# Reshaping a minibinder against an XisI family protein

The starting design was a 94-residue minibinder, modelled with its first helix and first strand lying against an element excision factor XisI family protein from Xanthocytophaga.

Target sequence: MATLEKEKKGVKSKLEAKQKTIKEVLTSYTKGGYGNTKDLKNVAVFDDERSRYLVMVQGLDKEGQRINDIFCHVEILTDGIILIMENNSDEEITEDLVKKGIKREEITNTNLLFYS

Starting binder sequence: MKKKNLNQKELVELIEKLGREFRRFEREKNPDYPPLGKINIYPNEVNIRYRNFSKGEKSPTIKGDTPDELLDQFIDLLIDVDPDFKEVVDKLNQ

Predicted starting complex, target first:
């Protein structure tokens, strides 16, 4: 009983640490802007319950067109693998996560998922 | 990017690297949203969405028989979109 409870707490704590790290990295992508376009911003959308983390680009571009696009989309799978669903950005998401202590082998993406 | 006889995994890694370099180049050159959206990579096809706030939307599809052909066509597409990017490609080939 005590050993099982310790293992469950360890698994939950590990998941929470991954969630925190992903949110820190993705939040860093919301700190800048888009040059001459004051109405265009990166907006974080985080769902810890489902382990889904998005950064959206929202607002108006300099031509006045409405923008509502995915900047990046990251999930944690049930086996603990971090899956980059989309990276439509100039950011090195994998390297940024690794710099914060995530193991490289725990990260993949939809273009690589079936070839590792 | 002069590697020959690429396998599929190597193709994906190179295309994704080039896509990020292009997005960074475009953003630093003009601080607008980069032109490339999602890049989908299949054995004989690369589908690309252009998402650039100043350039509009196009969704080209590159088809080829080998990963080497897909990579070459992808590089040609990026340079066609912005000829100044050739400088970056040349540096990556050193």
């Amino acid at each position: 009983m005590a050993t099982l409870e310790k293992e469950k707490k360890g698994v939950k704590s590990k998941l929470e640490a991954k969630q925190k790290t992903i949110k820190e990295v993705l939040t860093s992508y919301t700190k800048g802007g888009y040059g001459n376009t004051k109405d265009l911003k990166n907006v974080a959308v985080f769902d810890d319950e489902r382990s889904r983390y998005l950064v959206m680009v929202q607002g108006l571009d300099k031509e006045g067109q409405r923008i509502n696009d995915i900047f990046c989309h990251v999930e944690i799978l049930t086996d603990g693998i971090i899956l980059i669903m989309e990276n439509n950005s100039d950011e090195e998401i994998t390297e940024d996560l690794v710099k914060k202590g995530i193991k490289r082998e725990e990260i993949t993406n939809t273009n690589l998922l079936f070839y590792s | 990017m002069k590697k020959k006889n690429l396998n599929q995994k190597e193709l994906v890694e190179l295309i994704e690297k080039l896509g990020r370099e292009f997005r960074r180049f475009e953003r630093e050159k003009n601080p607008d949203y980069p032109p490339l959206g999602k890049i989908n990579i299949y054995p004989n096809e690369v589908n690309i969405r252009y998402r650039n706030f100043s350039k509009g939307e196009k969704s080209p599809t590159i088809k080829g028989d080998t990963p080497d052909e897909l990579l070459d066509q992808f590089i040609d597409l990026l340079i066609d979109v912005d000829p100044d990017f050739k400088e970056v490609v040349d540096k990556l080939n050193q």

Along the binder's helix, Gln8 and Val12 rested on target Tyr115, Asn111 and Leu112, while Glu16 hydrogen-bonded to target Asn109 and Asn111. Binder Arg20, Arg23, Arg24 and Arg27 faced the target loop spanning Asn88 to Glu92. In the binder's first strand, Lys38, Ile39 and Ile41 made backbone hydrogen bonds to target Asn88 and Asn111, and on the second strand Arg51 formed a salt bridge with target Asp69.

All structures and binding effects here were predicted by computer, and none was measured. Each round made substitutions in the baseline, the best binder up to that point. Residues belong to the binder unless marked as the target's.

## Round 1: p.Arg24Leu, p.Arg27Gly and p.Lys38Phe

These substitutions were predicted to diminish binding greatly, and the variant found no reliable placement. Arg24 had hydrogen-bonded to the backbone of target Asp90, Arg27 had paired with that residue's charge, and Lys38 had lain against target Glu86. Removing three positive charges from an acidic surface was a plausible cause.

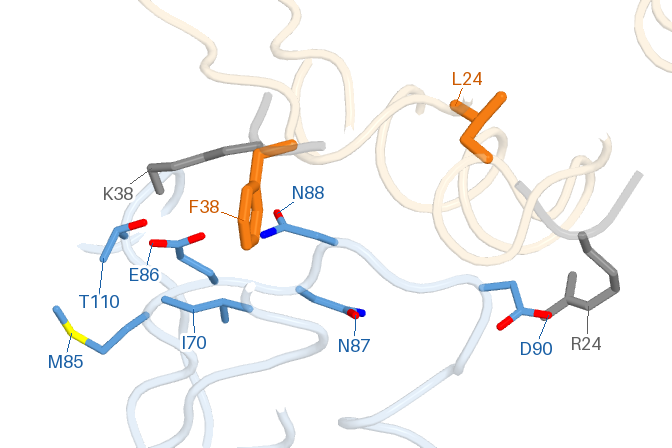
Substitutions p.Lys38Phe and p.Arg24Leu on the baseline pose, with old side chains gray, new ones orange, and target residues, including Glu86 and Asp90, blue. These views use one predicted model apiece and draw its polar contacts as dashes; the description keeps to bonds found in a majority of the models.

## Round 2: p.Lys9Leu, p.Arg23Gln and p.Pro43Leu

Computed binding went down steeply, with no dependable pose. Arg23 had lain along target Asn88 to Asp90, bonding to the Asn88 backbone, whereas Lys9 and Pro43 had only grazed target Tyr115. The contacts could not show which change mattered.

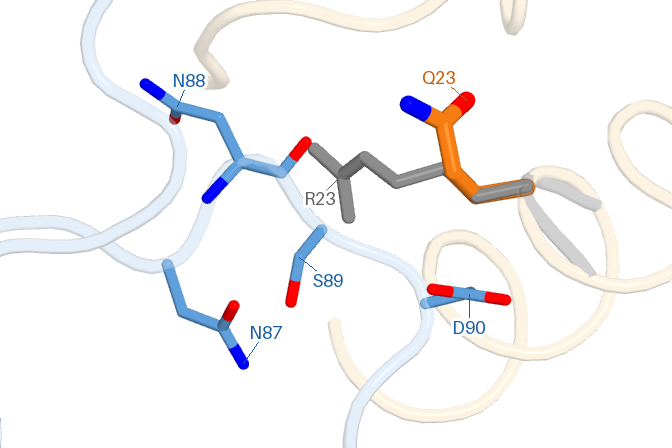
Substitution p.Arg23Gln on the baseline pose, beside target Asn87 to Asp90.

## Round 3: p.Glu13Lys, p.Arg24Leu and p.Phe53Tyr

The predicted effect was strongly negative, and the binder's position became uncertain. Glu13 had merely brushed target Leu112, and Phe53 had lacked a steady contact. Suspicion therefore fell on position 24, since leucine cannot replace arginine's hydrogen bond to target Asp90.

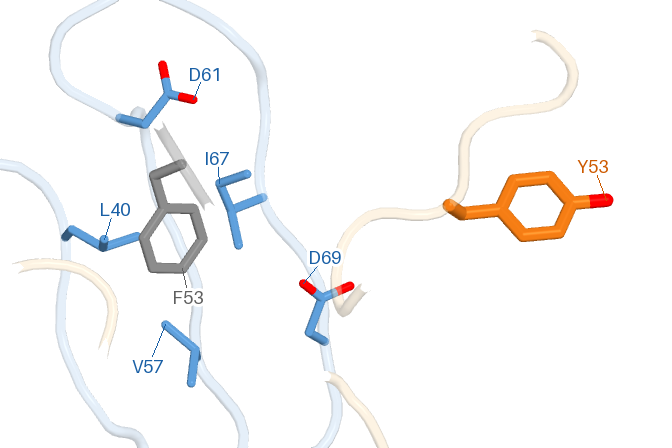
Substitution p.Phe53Tyr on the baseline pose, near target Leu40, Val57 and Ile67.

## Round 4: p.Arg23Leu and p.Lys58Gln

This pair was predicted to boost binding and became the baseline. Leu23 gave up arginine's hydrogen bond to target Asn88 but still rested on target Ser89 and Asp90. One helical turn away, Arg20 traded its salt bridge with target Glu92 for hydrogen bonds to the backbone of target Asn87 and Ser89. Arg27 lost its bond to target Gly33, and Pro31 its packing against target Gly35.

The shorter, uncharged leucine may have made room for Arg20. Position 58, in the third strand, had no steady contact before or after, though its contribution was not tested separately.

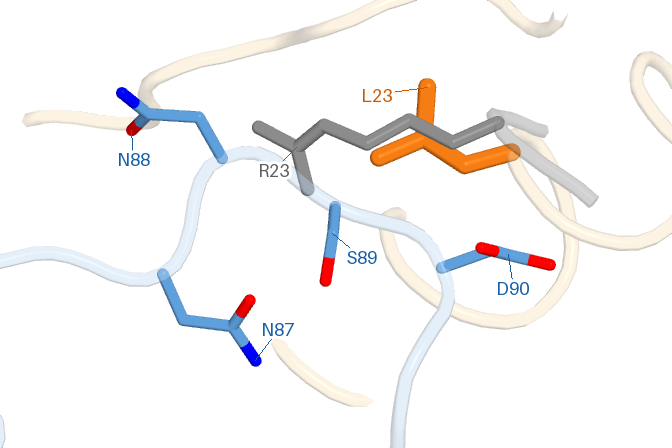
Substitution p.Arg23Leu beside target Asn87 to Asp90.

## Round 5: p.Arg24Lys and p.Gly37Ser

The variant scored below the baseline in predicted binding and adopted a different pose. Arg24 had been forming a salt bridge with target Glu92, but Lys24 found no lasting partner. Gly37 had made a backbone hydrogen bond with target Asn88, while Ser37 bonded to target Phe114 instead.

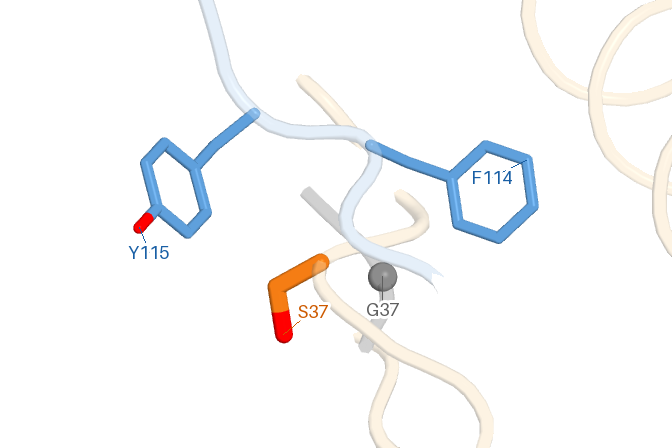
Substitution p.Gly37Ser near target Phe114 and Tyr115, with the old binder laid onto the new pose.

## Round 6: p.Lys9Glu, p.Leu23Arg and p.Arg24Lys

The result was a predicted loss. Restored Arg23 bonded to the backbone of target Asn88 and Ser89, while Arg20 left that stretch and returned to target Glu92, suggesting that the two arginines competed. Lys24 only skimmed target Asp90, and Glu9 loosened the contact Lys9 had with target Tyr115.

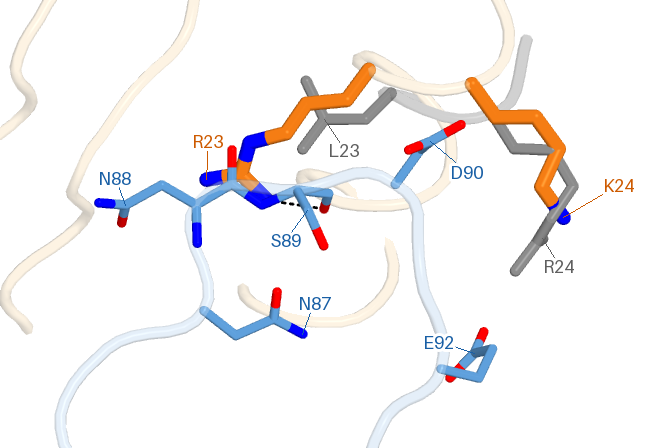
Substitutions p.Leu23Arg and p.Arg24Lys beside target Asn88, Ser89, Asp90 and Glu92.

## Round 7: p.Lys9Glu, p.Arg24Lys and p.Gly37Ser

Computed binding was essentially unchanged, so the baseline stayed. This time Lys24 kept the salt bridge with target Glu92, and Ser37 kept the backbone bond with target Asn88, although Glu9 again made only glancing contact. Lysine and serine could thus be accommodated, and the contacts did not explain why round 5 had settled differently.

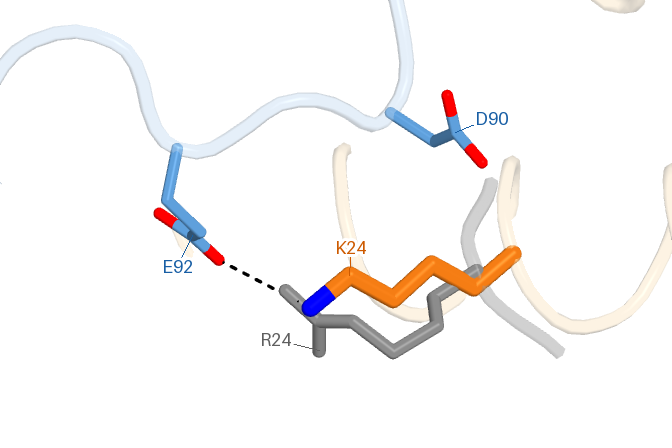
Substitution p.Arg24Lys beside target Asp90 and Glu92.

## Round 8: p.Gly37Ser and p.Tyr42Phe

Together these were predicted to diminish binding, and the pose changed. Ser37 switched its backbone partner from target Asn88 to Phe114. Phe42 settled against target Met85 and Thr110, where tyrosine had made no steady contact, but this new packing apparently did not compensate for the rearrangement.

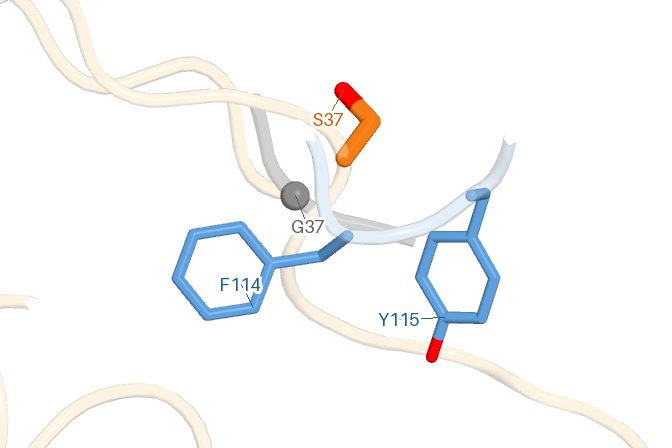
Substitution p.Gly37Ser near target Phe114 and Tyr115, with the old binder overlaid on the new pose.

## Round 9: p.Gly37Ser, p.Ile41Val and p.Arg51Lys

Computed binding went down, again with an altered pose. Ser37 paired with target Phe114, Val41 bonded to the backbone of target Thr110 in place of Asn111, and Lys51 lost arginine's salt bridge with target Asp69. Even chemically mild changes, taken together, moved the strand to new partners.

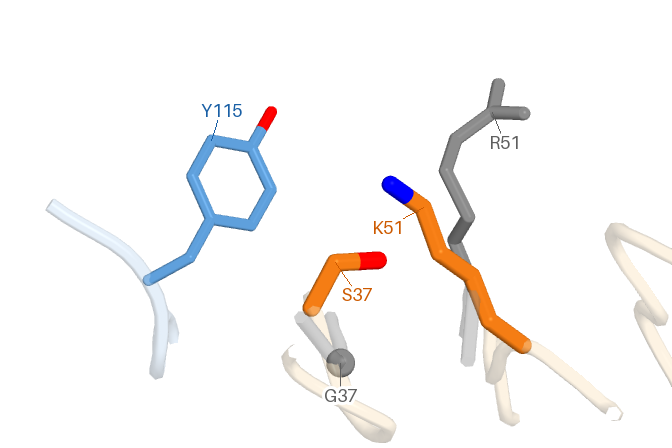
Substitutions p.Gly37Ser and p.Arg51Lys with target Tyr115, the old binder placed on the new pose.

## Round 10: p.Arg24Glu and p.Ile41Met

A large predicted loss followed, without a credible pose. Glutamate put a negative charge where Arg24 had paired with target Glu92, probably turning attraction into repulsion. Methionine also replaced the branched, strand-favoring isoleucine that had rested on target Asn111.

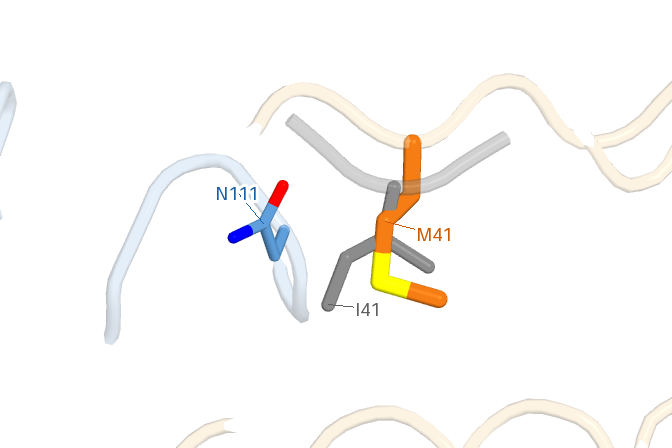
Substitution p.Ile41Met on the baseline pose, beside target Asn111.

## Round 11: p.Leu23Arg, p.Tyr33Thr and p.Asn93Asp

The predicted effect was negative. Arg23 reclaimed the backbone of target Asn88, and Arg20 again withdrew to target Glu92. In the binder's loop, the small Thr33 lost tyrosine's packing against target Leu40. Lys38 gained bonds to target Met85 and Asn88, evidently too little to compensate, while position 93 in the third helix stayed out of steady contact.

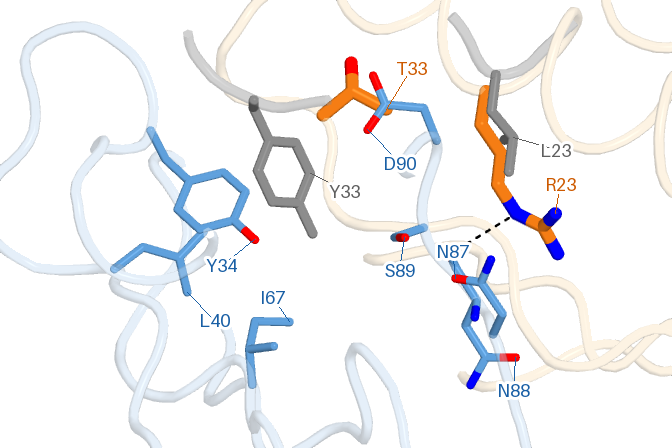
Substitutions p.Leu23Arg and p.Tyr33Thr with target Tyr34, Leu40 and Asn87 to Asp90.

## Round 12: p.Arg24Phe, p.Pro34Ala and p.Ile41Pro

This variant scored far below the baseline in predicted binding and could not be placed reliably. Phenylalanine offered no charge for target Glu92, and alanine had less surface than Pro34 had presented to target Tyr34. Proline, lacking a backbone NH, probably also disrupted the strand where Ile41 had bonded to target Asn111.

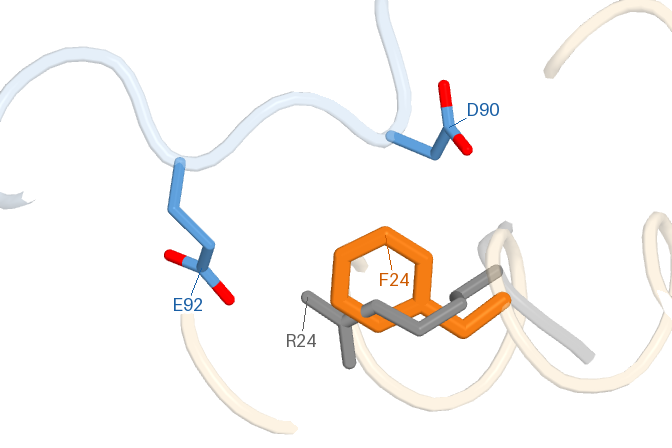
Substitution p.Arg24Phe on the baseline pose, near target Asp90 and Glu92.

## Round 13: p.Arg20Tyr, p.Asp32Val and p.Arg49Tyr

Computed binding fell sharply, leaving no trustworthy pose. Arg20 had bonded to the backbone of both target Asn87 and Ser89, an arrangement that tyrosine's rigid ring and single hydroxyl were unlikely to reproduce. Asp32 had rested on target Asn36, while Arg49 in the second strand had no steady partner.

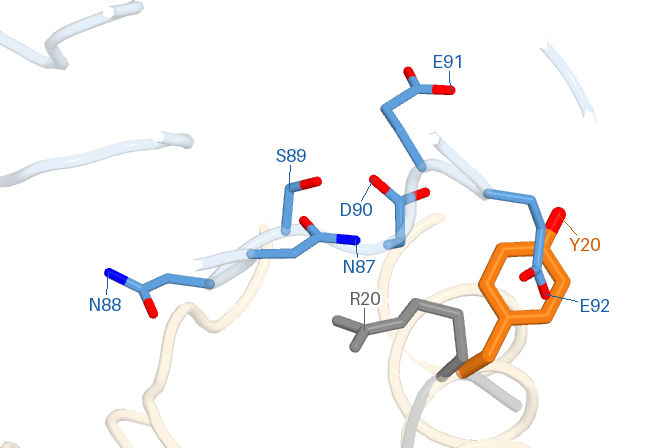
Substitution p.Arg20Tyr on the baseline pose, beside target Asn87 to Glu92.

## Round 14: p.Lys4Leu, p.Glu16Asp and p.Gly37Pro

These were predicted to diminish binding severely, and no convincing pose emerged. Aspartate, one carbon shorter than Glu16, may have fallen short of target Asn109 and Asn111. Proline likely distorted the backbone that Gly37 had offered to target Asn88. Lys4 had made no steady contact.

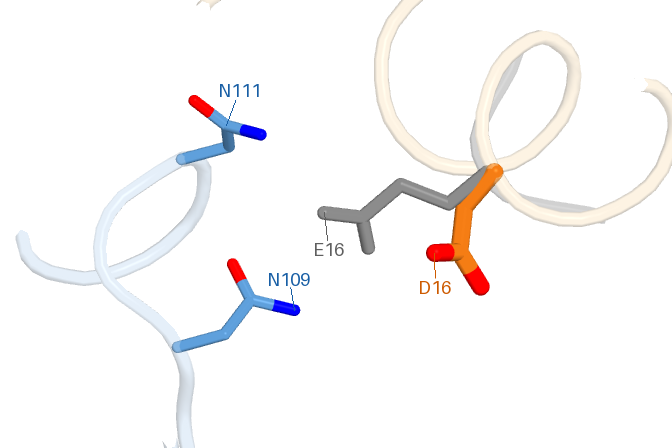
Substitution p.Glu16Asp beside target Asn109 and Asn111.

## Round 15: p.Asp32Met and p.Ile41Asn

The pair brought a predicted loss. Asp32 had sat against target Asn36, whereas Met32 only brushed that loop and target Lys62. Asn41 lost both isoleucine's packing and its backbone bond with target Asn111, so two defined contacts became faint ones.

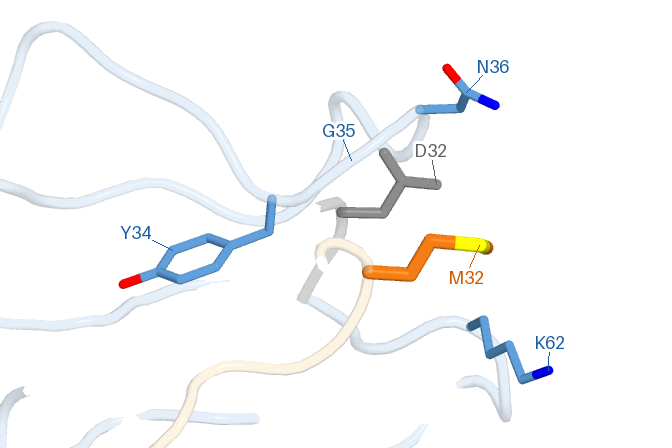
Substitution p.Asp32Met near target Tyr34, Gly35, Asn36 and Lys62.

## Round 16: p.Tyr33Gln, p.Ile41Asp and p.Pro43Tyr

Computed binding went down a long way, and the binder shifted. Gln33 lost the ring's contact with target Leu40, Asp41 let go of target Asn111, and Tyr43 made only slight contacts. The strand appeared to slide, with Asn40 replacing Gly37 as the backbone partner of target Asn88 and Leu36 leaving target Asp69 and Asn88.

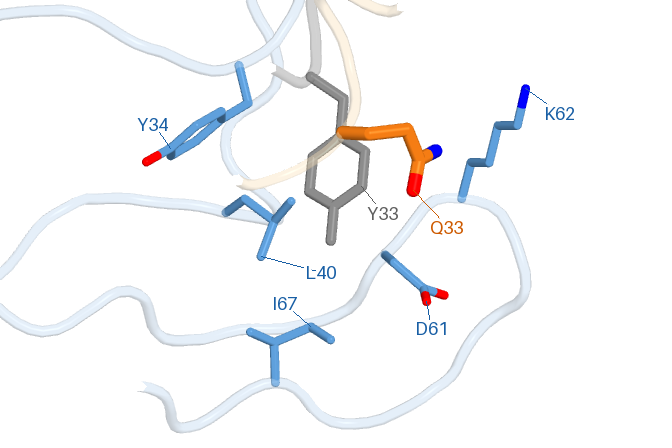
Substitution p.Tyr33Gln near target Tyr34, Leu40 and Lys62.

## Round 17: p.Lys4Glu, p.Glu13Leu and p.Asn40Gln

The predicted effect was positive, and all three were carried into the baseline. Glu13 had hardly reached target Leu112, but Leu13 nestled against it. Position 4 still had no steady contact, and position 40 still only grazed target Asn111. The new hydrophobic pairing was the likeliest explanation, although it was not tested alone.

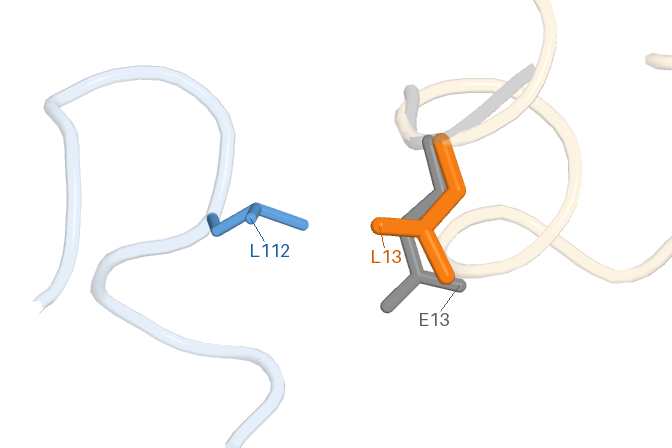
Substitution p.Glu13Leu beside target Leu112.

## Round 18: p.Leu23Arg and p.Arg24Lys

This combination was predicted to diminish binding. Arg23 bonded to target Asn88 and Ser89, and Arg20 once more moved to target Glu92. Lys24 kept neither arginine's bond to target Asp90 nor its salt bridge with target Glu92. Renewed contacts from Arg27 and Pro31 to target Gly33 and Gly35 did not appear to offset this.

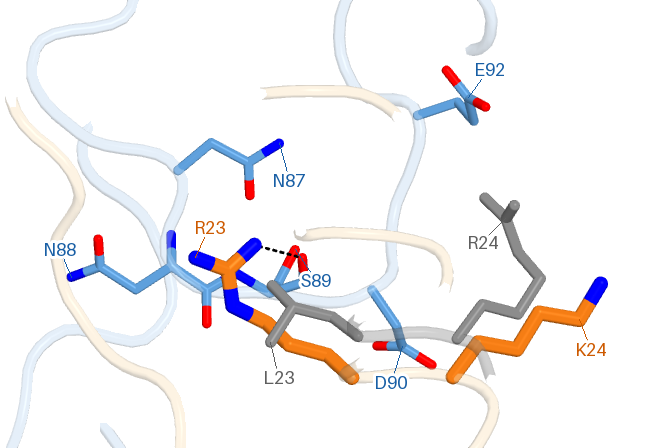
Substitutions p.Leu23Arg and p.Arg24Lys with target Asn87 to Asp90 and Glu92.

## Round 19: p.Gly37Ser and p.Tyr42Phe

Against the updated baseline, this pair gave a large predicted loss. As in round 8, the pose changed, with Ser37 leaving target Asn88 for Phe114 and Phe42 lying against target Met85 and Thr110.

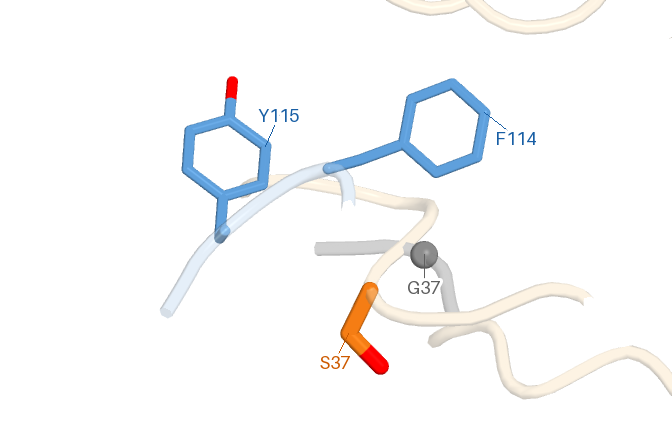
Substitution p.Gly37Ser by target Phe114 and Tyr115, with the old binder superimposed on the new pose.

## The final design

The best design came from round 17 and carried p.Lys4Glu, p.Glu13Leu, p.Arg23Leu, p.Asn40Gln and p.Lys58Gln. Its predicted binding was far above that of the start, and its interface was modelled with confidence.

Final binder sequence: MKKENLNQKELVLLIEKLGREFLRFEREKNPDYPPLGKIQIYPNEVNIRYRNFSKGEQSPTIKGDTPDELLDQFIDLLIDVDPDFKEVVDKLNQ

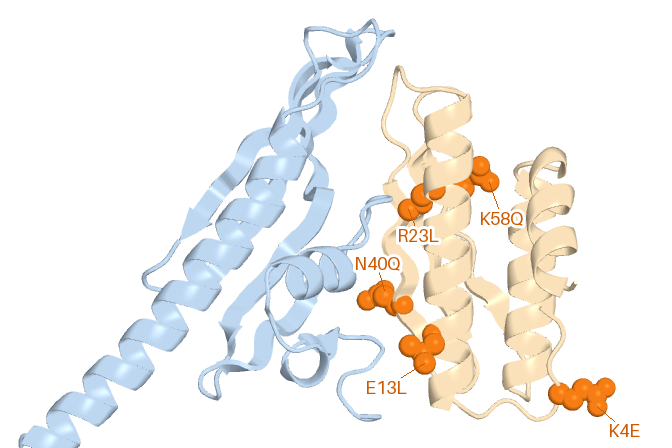
The final complex, with the target pale blue, the binder pale orange and the side chains that differ from the start as orange spheres.

## What this target wants from a binder

Because substitutions always came in groups, these preferences were inferences. At the target's acidic loop, the predictions favored Arg20 bonding to the backbone, Arg24 pairing with target Glu92 and Arg27 with target Asp90. They preferred leucine at position 23, where arginine repeatedly coincided with the displacement of Arg20. Earlier in the helix, they favored hydrophobic Val12 and Leu13 against target Leu112, and a full-length Glu16 reaching target Asn109 and Asn111.

The favored strand kept Gly37 bonded to target Asn88, and Ile39 and Ile41 bonded to target Asn111. Leu36, Tyr33, Pro34 and Phe53 supplied packing around it, while Asp32, Lys38 and Arg51 paired with target Lys62, Glu86 and Asp69, respectively.

The predictions argued against hydrophobic or acidic residues at position 24, proline in the first strand, and replacing Ile41 or Tyr33. Lysine at 24 and serine at 37 were tolerated once but otherwise accompanied predicted losses, leaving arginine and glycine as the safer choices.